The target was a lipoprotein SmpA/OmlA domain-containing protein from Bacteroidota, possibly represented here by a single domain.

Target sequence: MRKFYTLFSLLLLMACSKSTPQLENMDTELWKNDRNACTGKRKDMIASLKTQQDKLLALKETQIVALLGRPDHNELYERNQKFYYYYITPAPACANADSTALQLEIRFNALGYSKEIYIK

Starting minibinder sequence: ESEYKRQQRVLAERVLRGGRSAEEIIREFYRQFPEARRLFREIVRKLGHSEEEYSGEDAIDILMSYAVEQGADAELRRRVLRALRAR

The two are predicted to dock like this:
């Protein structure tokens, strides 16, 4: 009986860590809740994000959403590709908008897997 | 082990070896696995496009992605993408 729940805990941990990488030194819930970067919380995570950009490569759209939440906006691109955009500094729609709002840009290939990551 | 996983490993090894362009890699890969070229044409045809619209790098990435959908190694695809971007 007691060994039973230990196996369940181990299975849950393995499933979590194997399918989607973890972003270290980032409060991903705080990131998700700062939509359009209006509260300035995402701005404090720029350094951590830059050092871990590589972890966002080769992921499905659903994995990106699991890590970073729904994009602030998206754009269709040629040949069934698309871009997801996350504001890192306050978007134009924010009361405290940044005139040079920085964004995380993620390009997905025609099958919905990330292939290019930019902060610009 | 699925044929997609085996072909994924062969394609990845050619990319990771270095020293050749994506165009050379995909051409040689198709000579070894003509069924992979037919698969690529079918994938892009269902998306409304033709093979000629894609670079060798796009073809490598799409085939690697398709293999992952069929149960092949997602981490190997990440390594390949990293290698292609370093060029």

All structures and binding effects below were predicted from computer models of the interface, and none was measured.

The first variant, E53Y + L81I, altered the binder's loop residue Glu53, which made a backbone hydrogen bond with target Arg79, and its helix 5 residue Leu81, which rested against target Ala58 and Lys115. The change was predicted to be neutral for binding, so the starting design remained the incumbent. Tyr53 lay against Arg79, while Ile81 only grazed the target's Leu57, Ser114 and Lys115. Gains and losses elsewhere may have cancelled out.

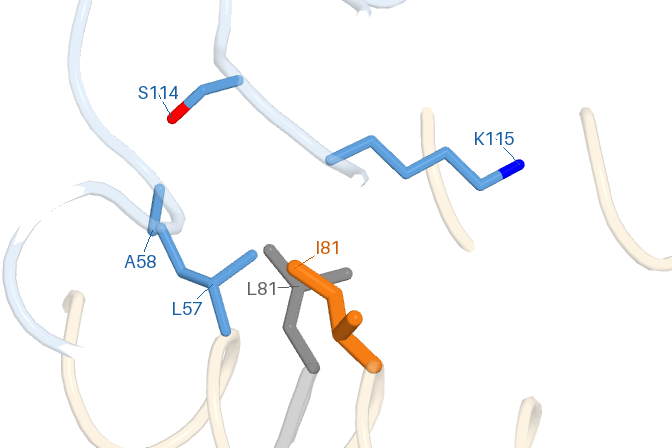
L81I beside target Leu57, Ala58, Ser114 and Lys115, with the old side chain gray, the new one orange and target residues blue. Only one of the repeated predictions is pictured each time, with dashes for its possible hydrogen bonds; the description keeps to bonds found in a majority of the models.

S65V replaced a helix 4 serine that hydrogen-bonded to target Asn109 and touched Leu111 and Tyr113. Applied to the incumbent, it strongly disfavored predicted binding, and the binder could not be placed reliably. Valine has no hydroxyl and is branched near the backbone, so a lost hydrogen bond, crowding or both may have been responsible.

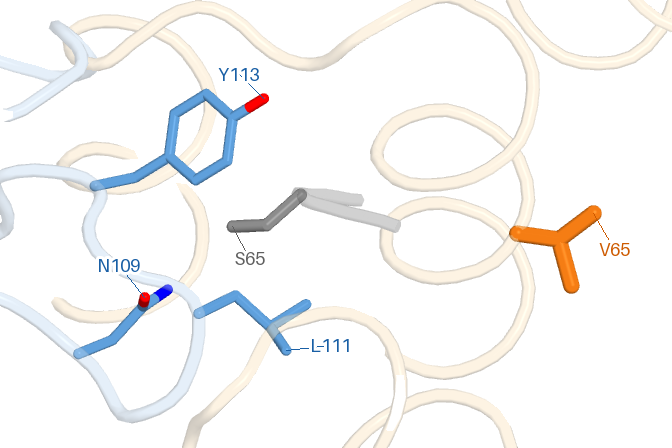
S65V overlaid on the earlier design's pose, with target Asn109, Leu111 and Tyr113.

One turn along helix 4, E69Y changed a glutamate that leaned on target Tyr113. The models indicated severely impaired binding and yielded no trustworthy complex. A rigid ring may not have fitted where the flexible glutamate lay, though there were no contacts to confirm this.

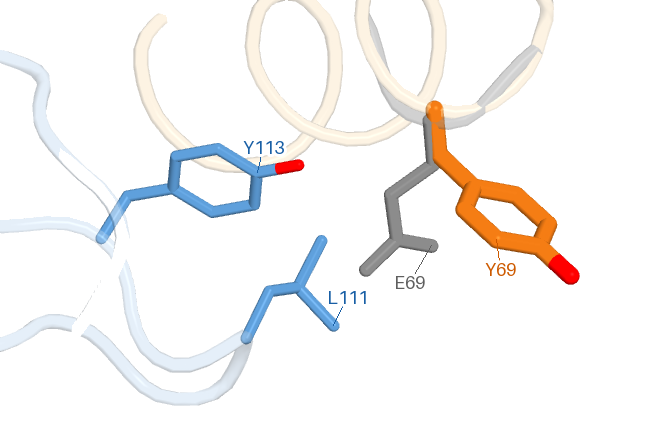
E69Y superimposed on the earlier design's pose, with target Leu111 and Tyr113.

L47R + Y54F involved the binder's helix 3 residue Leu47, which touched target Asn80, and its loop residue Tyr54, which lay against target Arg79. With both mutations in place, predicted affinity fell. Arg47 still met Asn80 and also hydrogen-bonded to the backbone of target Ala110, and Phe54 stayed on Arg79. However, binder Val68 parted from target Tyr113, so the longer arginine may have nudged the binder's seating.

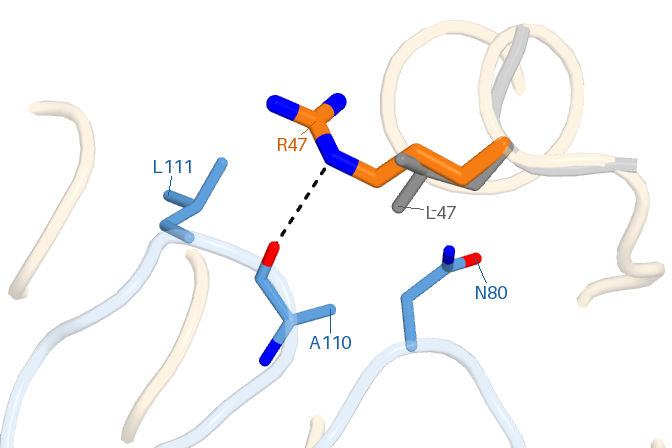
L47R with target Asn80, Ala110 and Leu111.

D58F replaced a helix 4 aspartate that formed salt bridges with target Arg79 and Lys115. The change was predicted to hurt binding. The binder shifted, and Phe58 merely brushed the target's Gln81, Ala110 and Lys115. An uncharged ring was probably a poor substitute for a carboxylate between positive side chains.

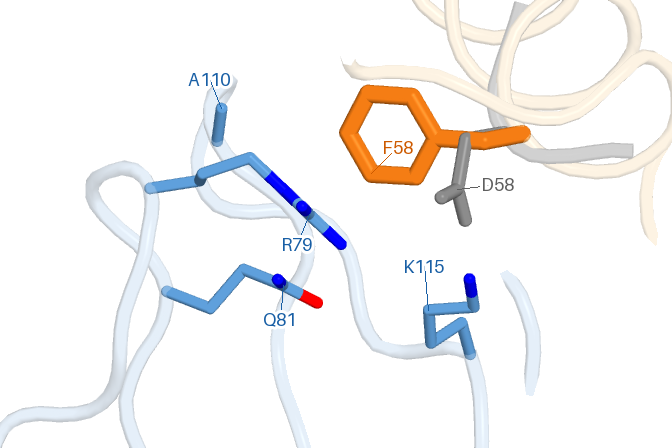
D58F with target Arg79, Gln81, Ala110 and Lys115.

Y54F was then tested alone, removing the hydroxyl from the binder ring next to target Arg79. It was binding-neutral in the prediction, and the incumbent stayed. Phe54 preserved the contact, suggesting that the hydroxyl was dispensable and that L47R was the likelier cause of the earlier pair's decline.

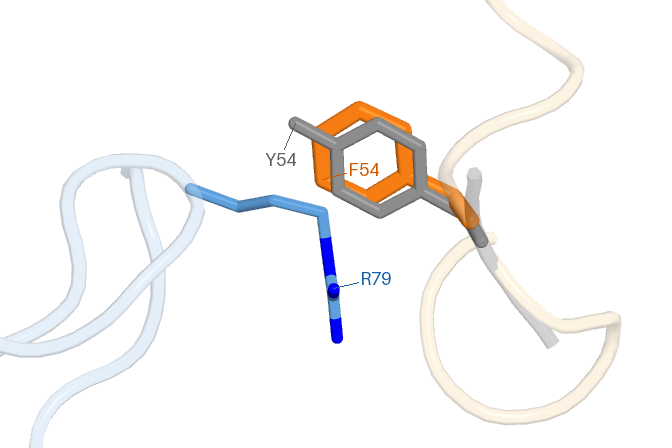
Y54F with target Arg79.

S65L returned to the binder serine that hydrogen-bonded to target Asn109 beside Leu111 and Tyr113. The computed result was greatly impaired binding, with no dependable docking arrangement. Leucine suits a helix better than valine but fared similarly. Both are larger than serine and nonpolar, which suggested that the site called for small size, a hydroxyl or both.

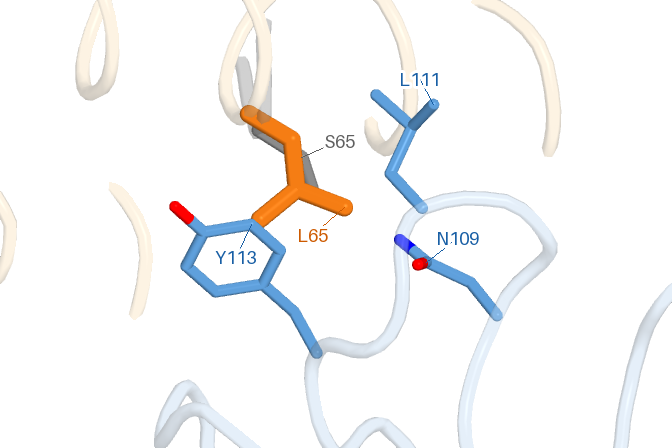
S65L overlaid on the earlier design's pose, with target Asn109, Leu111 and Tyr113.

R85H changed an arginine near the end of helix 5 that touched target Leu57. Predicted affinity held, and the mutation was not retained. His85 instead hydrogen-bonded to the backbone of target Lys115 and rested against Glu116, apparently an even trade.

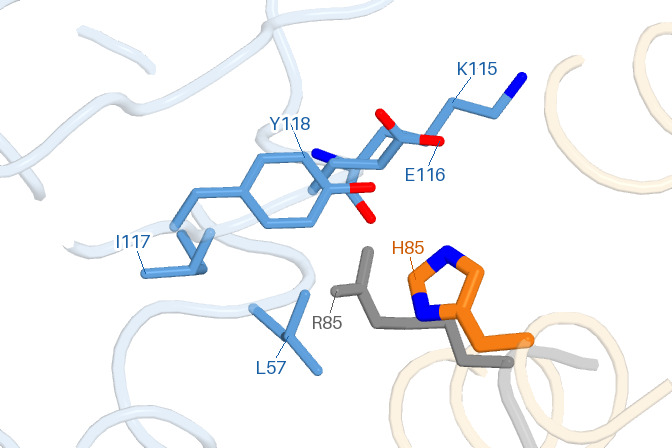
R85H with target Leu57, Lys115, Glu116, Ile117 and Tyr118.

A74V enlarged a helix 5 alanine that had no consistent contact with the target. The change was predicted to help binding, and this variant became the incumbent. Val74 itself only skimmed target Ala58, but binder Asp61 gained a salt bridge with target Lys115, and binder Leu81 reached target Leu57. The binder's Ser65 and Val68 lost touch with the target's Leu111 and Tyr113, respectively. The benefit may have come from a subtle resettling of the interface.

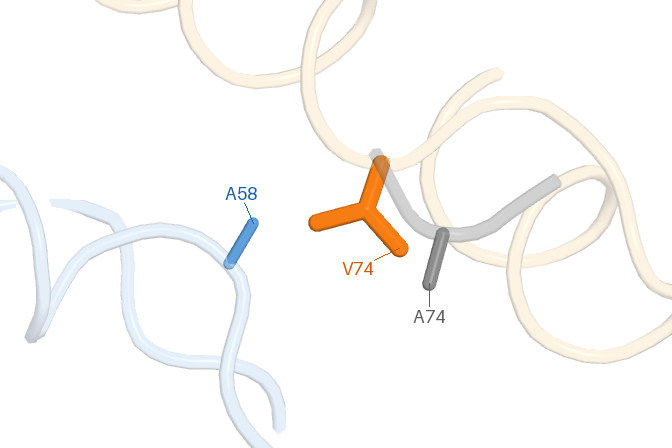
A74V with target Ala58.

E53D + V74F shortened the binder's loop glutamate, which made a backbone hydrogen bond with target Arg79, and enlarged the valine near target Ala58. Applied to the incumbent, the pair disfavored predicted binding. Asp53 kept the bond, and Phe74 settled against the target's Ala58 and Leu59. Yet binder Asp58 lost its salt bridge with Arg79, and binder Leu81 left target Leu57. Either mutation could have disturbed these contacts.

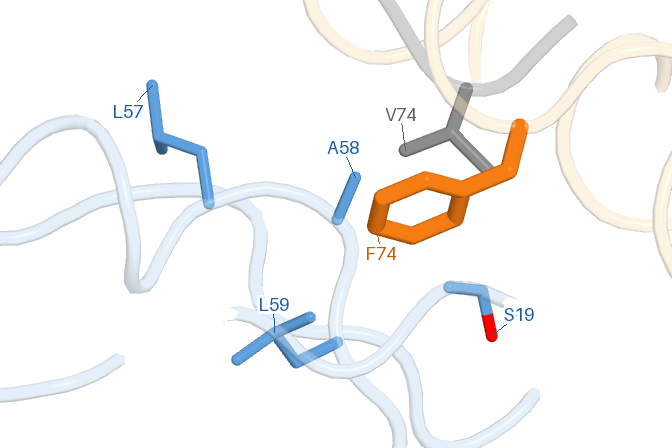
V74F with target Ser19, Leu57, Ala58 and Leu59.

R82N replaced a helix 5 arginine that formed a salt bridge with target Asp54. The models pointed to impaired binding. Asn82 still hydrogen-bonded to Asp54, but a short, neutral amide probably could not match the attraction of a long, positive side chain.

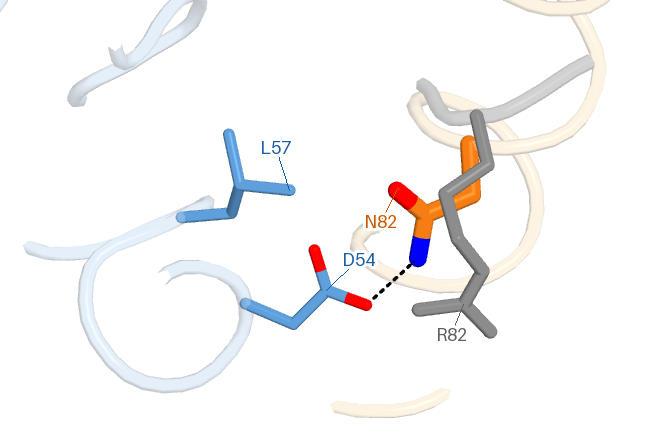
R82N with target Asp54 and Leu57.

H49A + E69K altered the binder's loop histidine, which touched target Arg79 and hydrogen-bonded to Asn80, and its helix 4 glutamate beside target Tyr113. Predicted affinity dropped. Ala49 no longer engaged the target, whereas Lys69 still lay along Tyr113. The missing histidine contacts offered a plausible explanation, although the charge reversal could also have contributed.

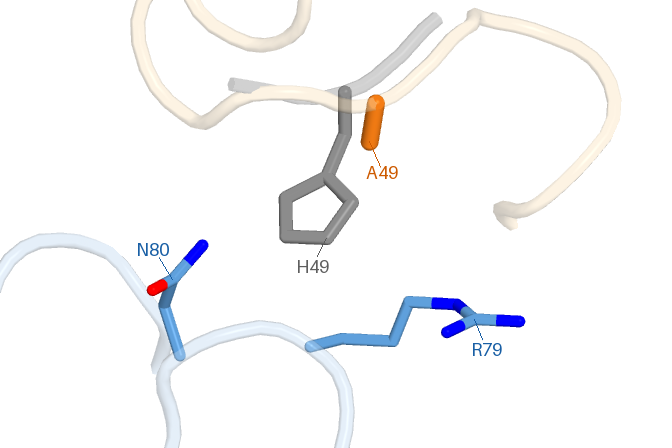
H49A with target Arg79 and Asn80.

Q8M changed a helix 1 glutamine that made no lasting contact with the target. The change was predicted to be neutral and was not kept. Met8 likewise stayed clear of the target, and a new hydrogen bond from binder Arg78 to the backbone of target Lys55 brought no evident benefit.

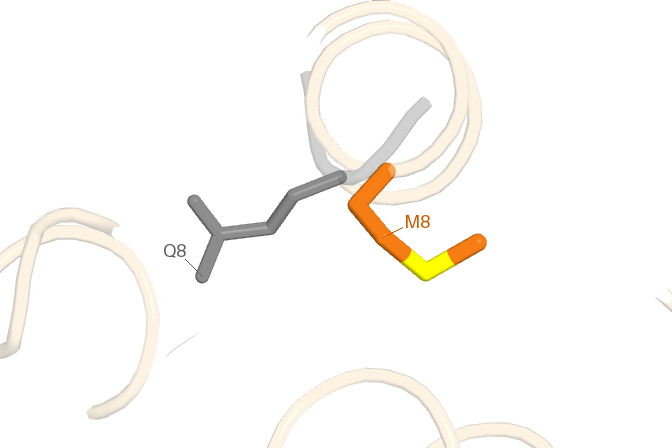
Q8M, with no target residue near enough to be drawn.

Y54M + L81E replaced the binder's loop tyrosine on target Arg79 and its helix 5 leucine, now nestled against target Leu57, Ala58 and Lys115. Together they heavily disfavored predicted binding, and no credible complex emerged. Placing a carboxylate on a largely nonpolar patch was probably costly, but the loss of the aromatic ring may also have mattered.

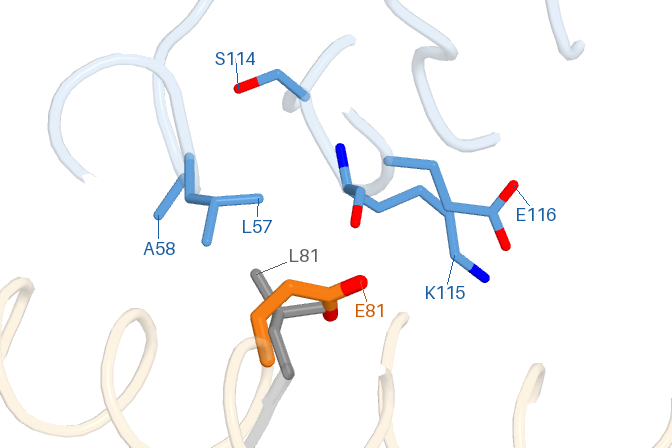
L81E with target Leu57, Ala58, Ser114, Lys115 and Glu116.

Q8M + R77Y combined the helix 1 mutation, away from the interface, with replacement of a helix 5 arginine that touched target Ala58. The computed result was greatly improved binding, and the variant became the incumbent. Tyr77 kept the Ala58 contact, lay against target Tyr113 and hydrogen-bonded to target Asn109. The binder's Tyr66 took over from Ile62 at target Leu111, Val68 returned to Tyr113, and Val74 closed in on Ala58, although His49 lost its bond to target Asn80. Since Q8M alone had been neutral, the gain most likely came from tyrosine, whose ring could cover nonpolar surface while its hydroxyl reached a polar partner.

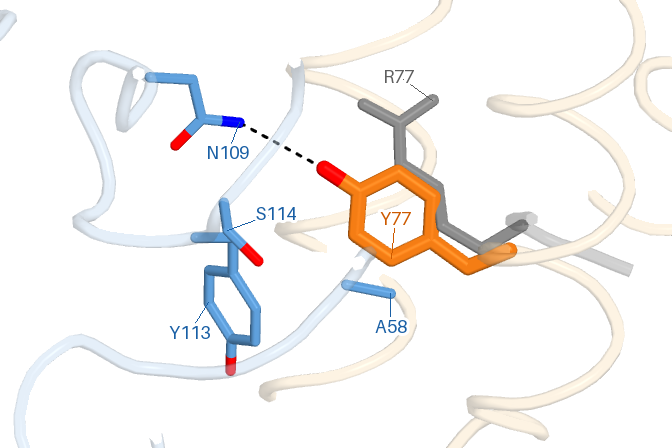
R77Y with target Ala58, Asn109, Tyr113 and Ser114.

D61Q + R85H changed the helix 4 aspartate that hydrogen-bonded to target Asn109 and paired with Lys115, and the helix 5 arginine that now touched target Glu116. With these mutations, predicted affinity fell. Gln61 remained against Lys115 but lost both polar interactions, His85 hydrogen-bonded to target Tyr118, and binder Tyr77 slipped off target Tyr113. Loss of the aspartate was the likelier cause, although R85H had been shown to be neutral only in the starting design.

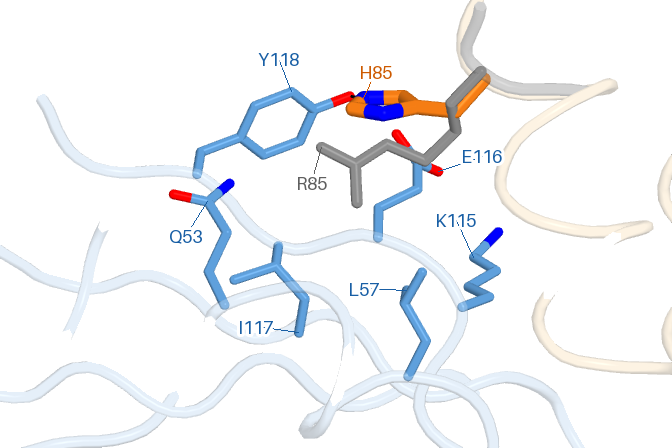
R85H with target Gln53, Leu57, Lys115, Glu116, Ile117 and Tyr118.

R14L + F29L altered an arginine in binder helix 1 and a phenylalanine in helix 2, neither in regular contact with the target. The change was predicted to be neutral for binding, and the incumbent stayed. Neither leucine engaged the target, which probably explained the lack of effect.

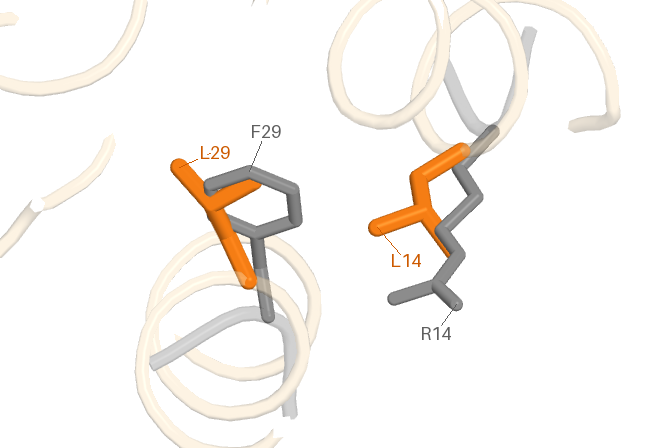
R14L + F29L, with no target residue close enough to be shown.

The best design overall therefore carried Q8M + A74V + R77Y. Its interface was modelled with confidence, and its predicted binding was far better than that of the starting design.

Final sequence: ESEYKRQMRVLAERVLRGGRSAEEIIREFYRQFPEARRLFREIVRKLGHSEEEYSGEDAIDILMSYAVEQGADVELYRRVLRALRAR

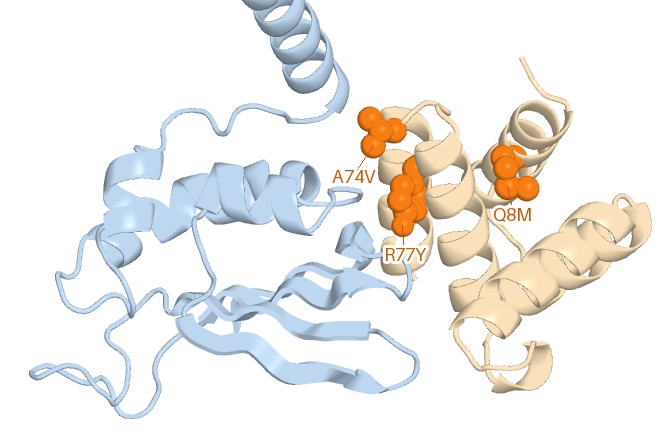
The whole final complex, with the target pale blue, the binder pale orange and side chains that differ from the start as orange spheres.

The predictions favored a binder that met this target mainly through helices 4 and 5. On helix 4, they favored aspartates at 58 and 61, facing the target's Arg79, Lys115 and Asn109, and a small hydroxyl-bearing residue at 65, bonded to Asn109. On helix 5, they favored tyrosine at 77 to span the target's Ala58, Tyr113 and Asn109, a modest hydrophobe such as valine at 74, and a positive arginine at 82 near target Asp54. With less certainty, they supported an aliphatic residue at binder position 81 over target Leu57 and Ala58, and histidine at 49 and an aromatic ring at 54 beside target Arg79. Binder positions 8, 14, 29 and 85 appeared tolerant of the substitutions tried.

The clearest things to avoid were larger hydrophobes at binder position 65, tyrosine at 69, and loss of the charge at 58 or 82. Arginine at 47, glutamine at 61, phenylalanine at 74 and glutamate at 81 were also suspect, though each was tested only alongside another mutation.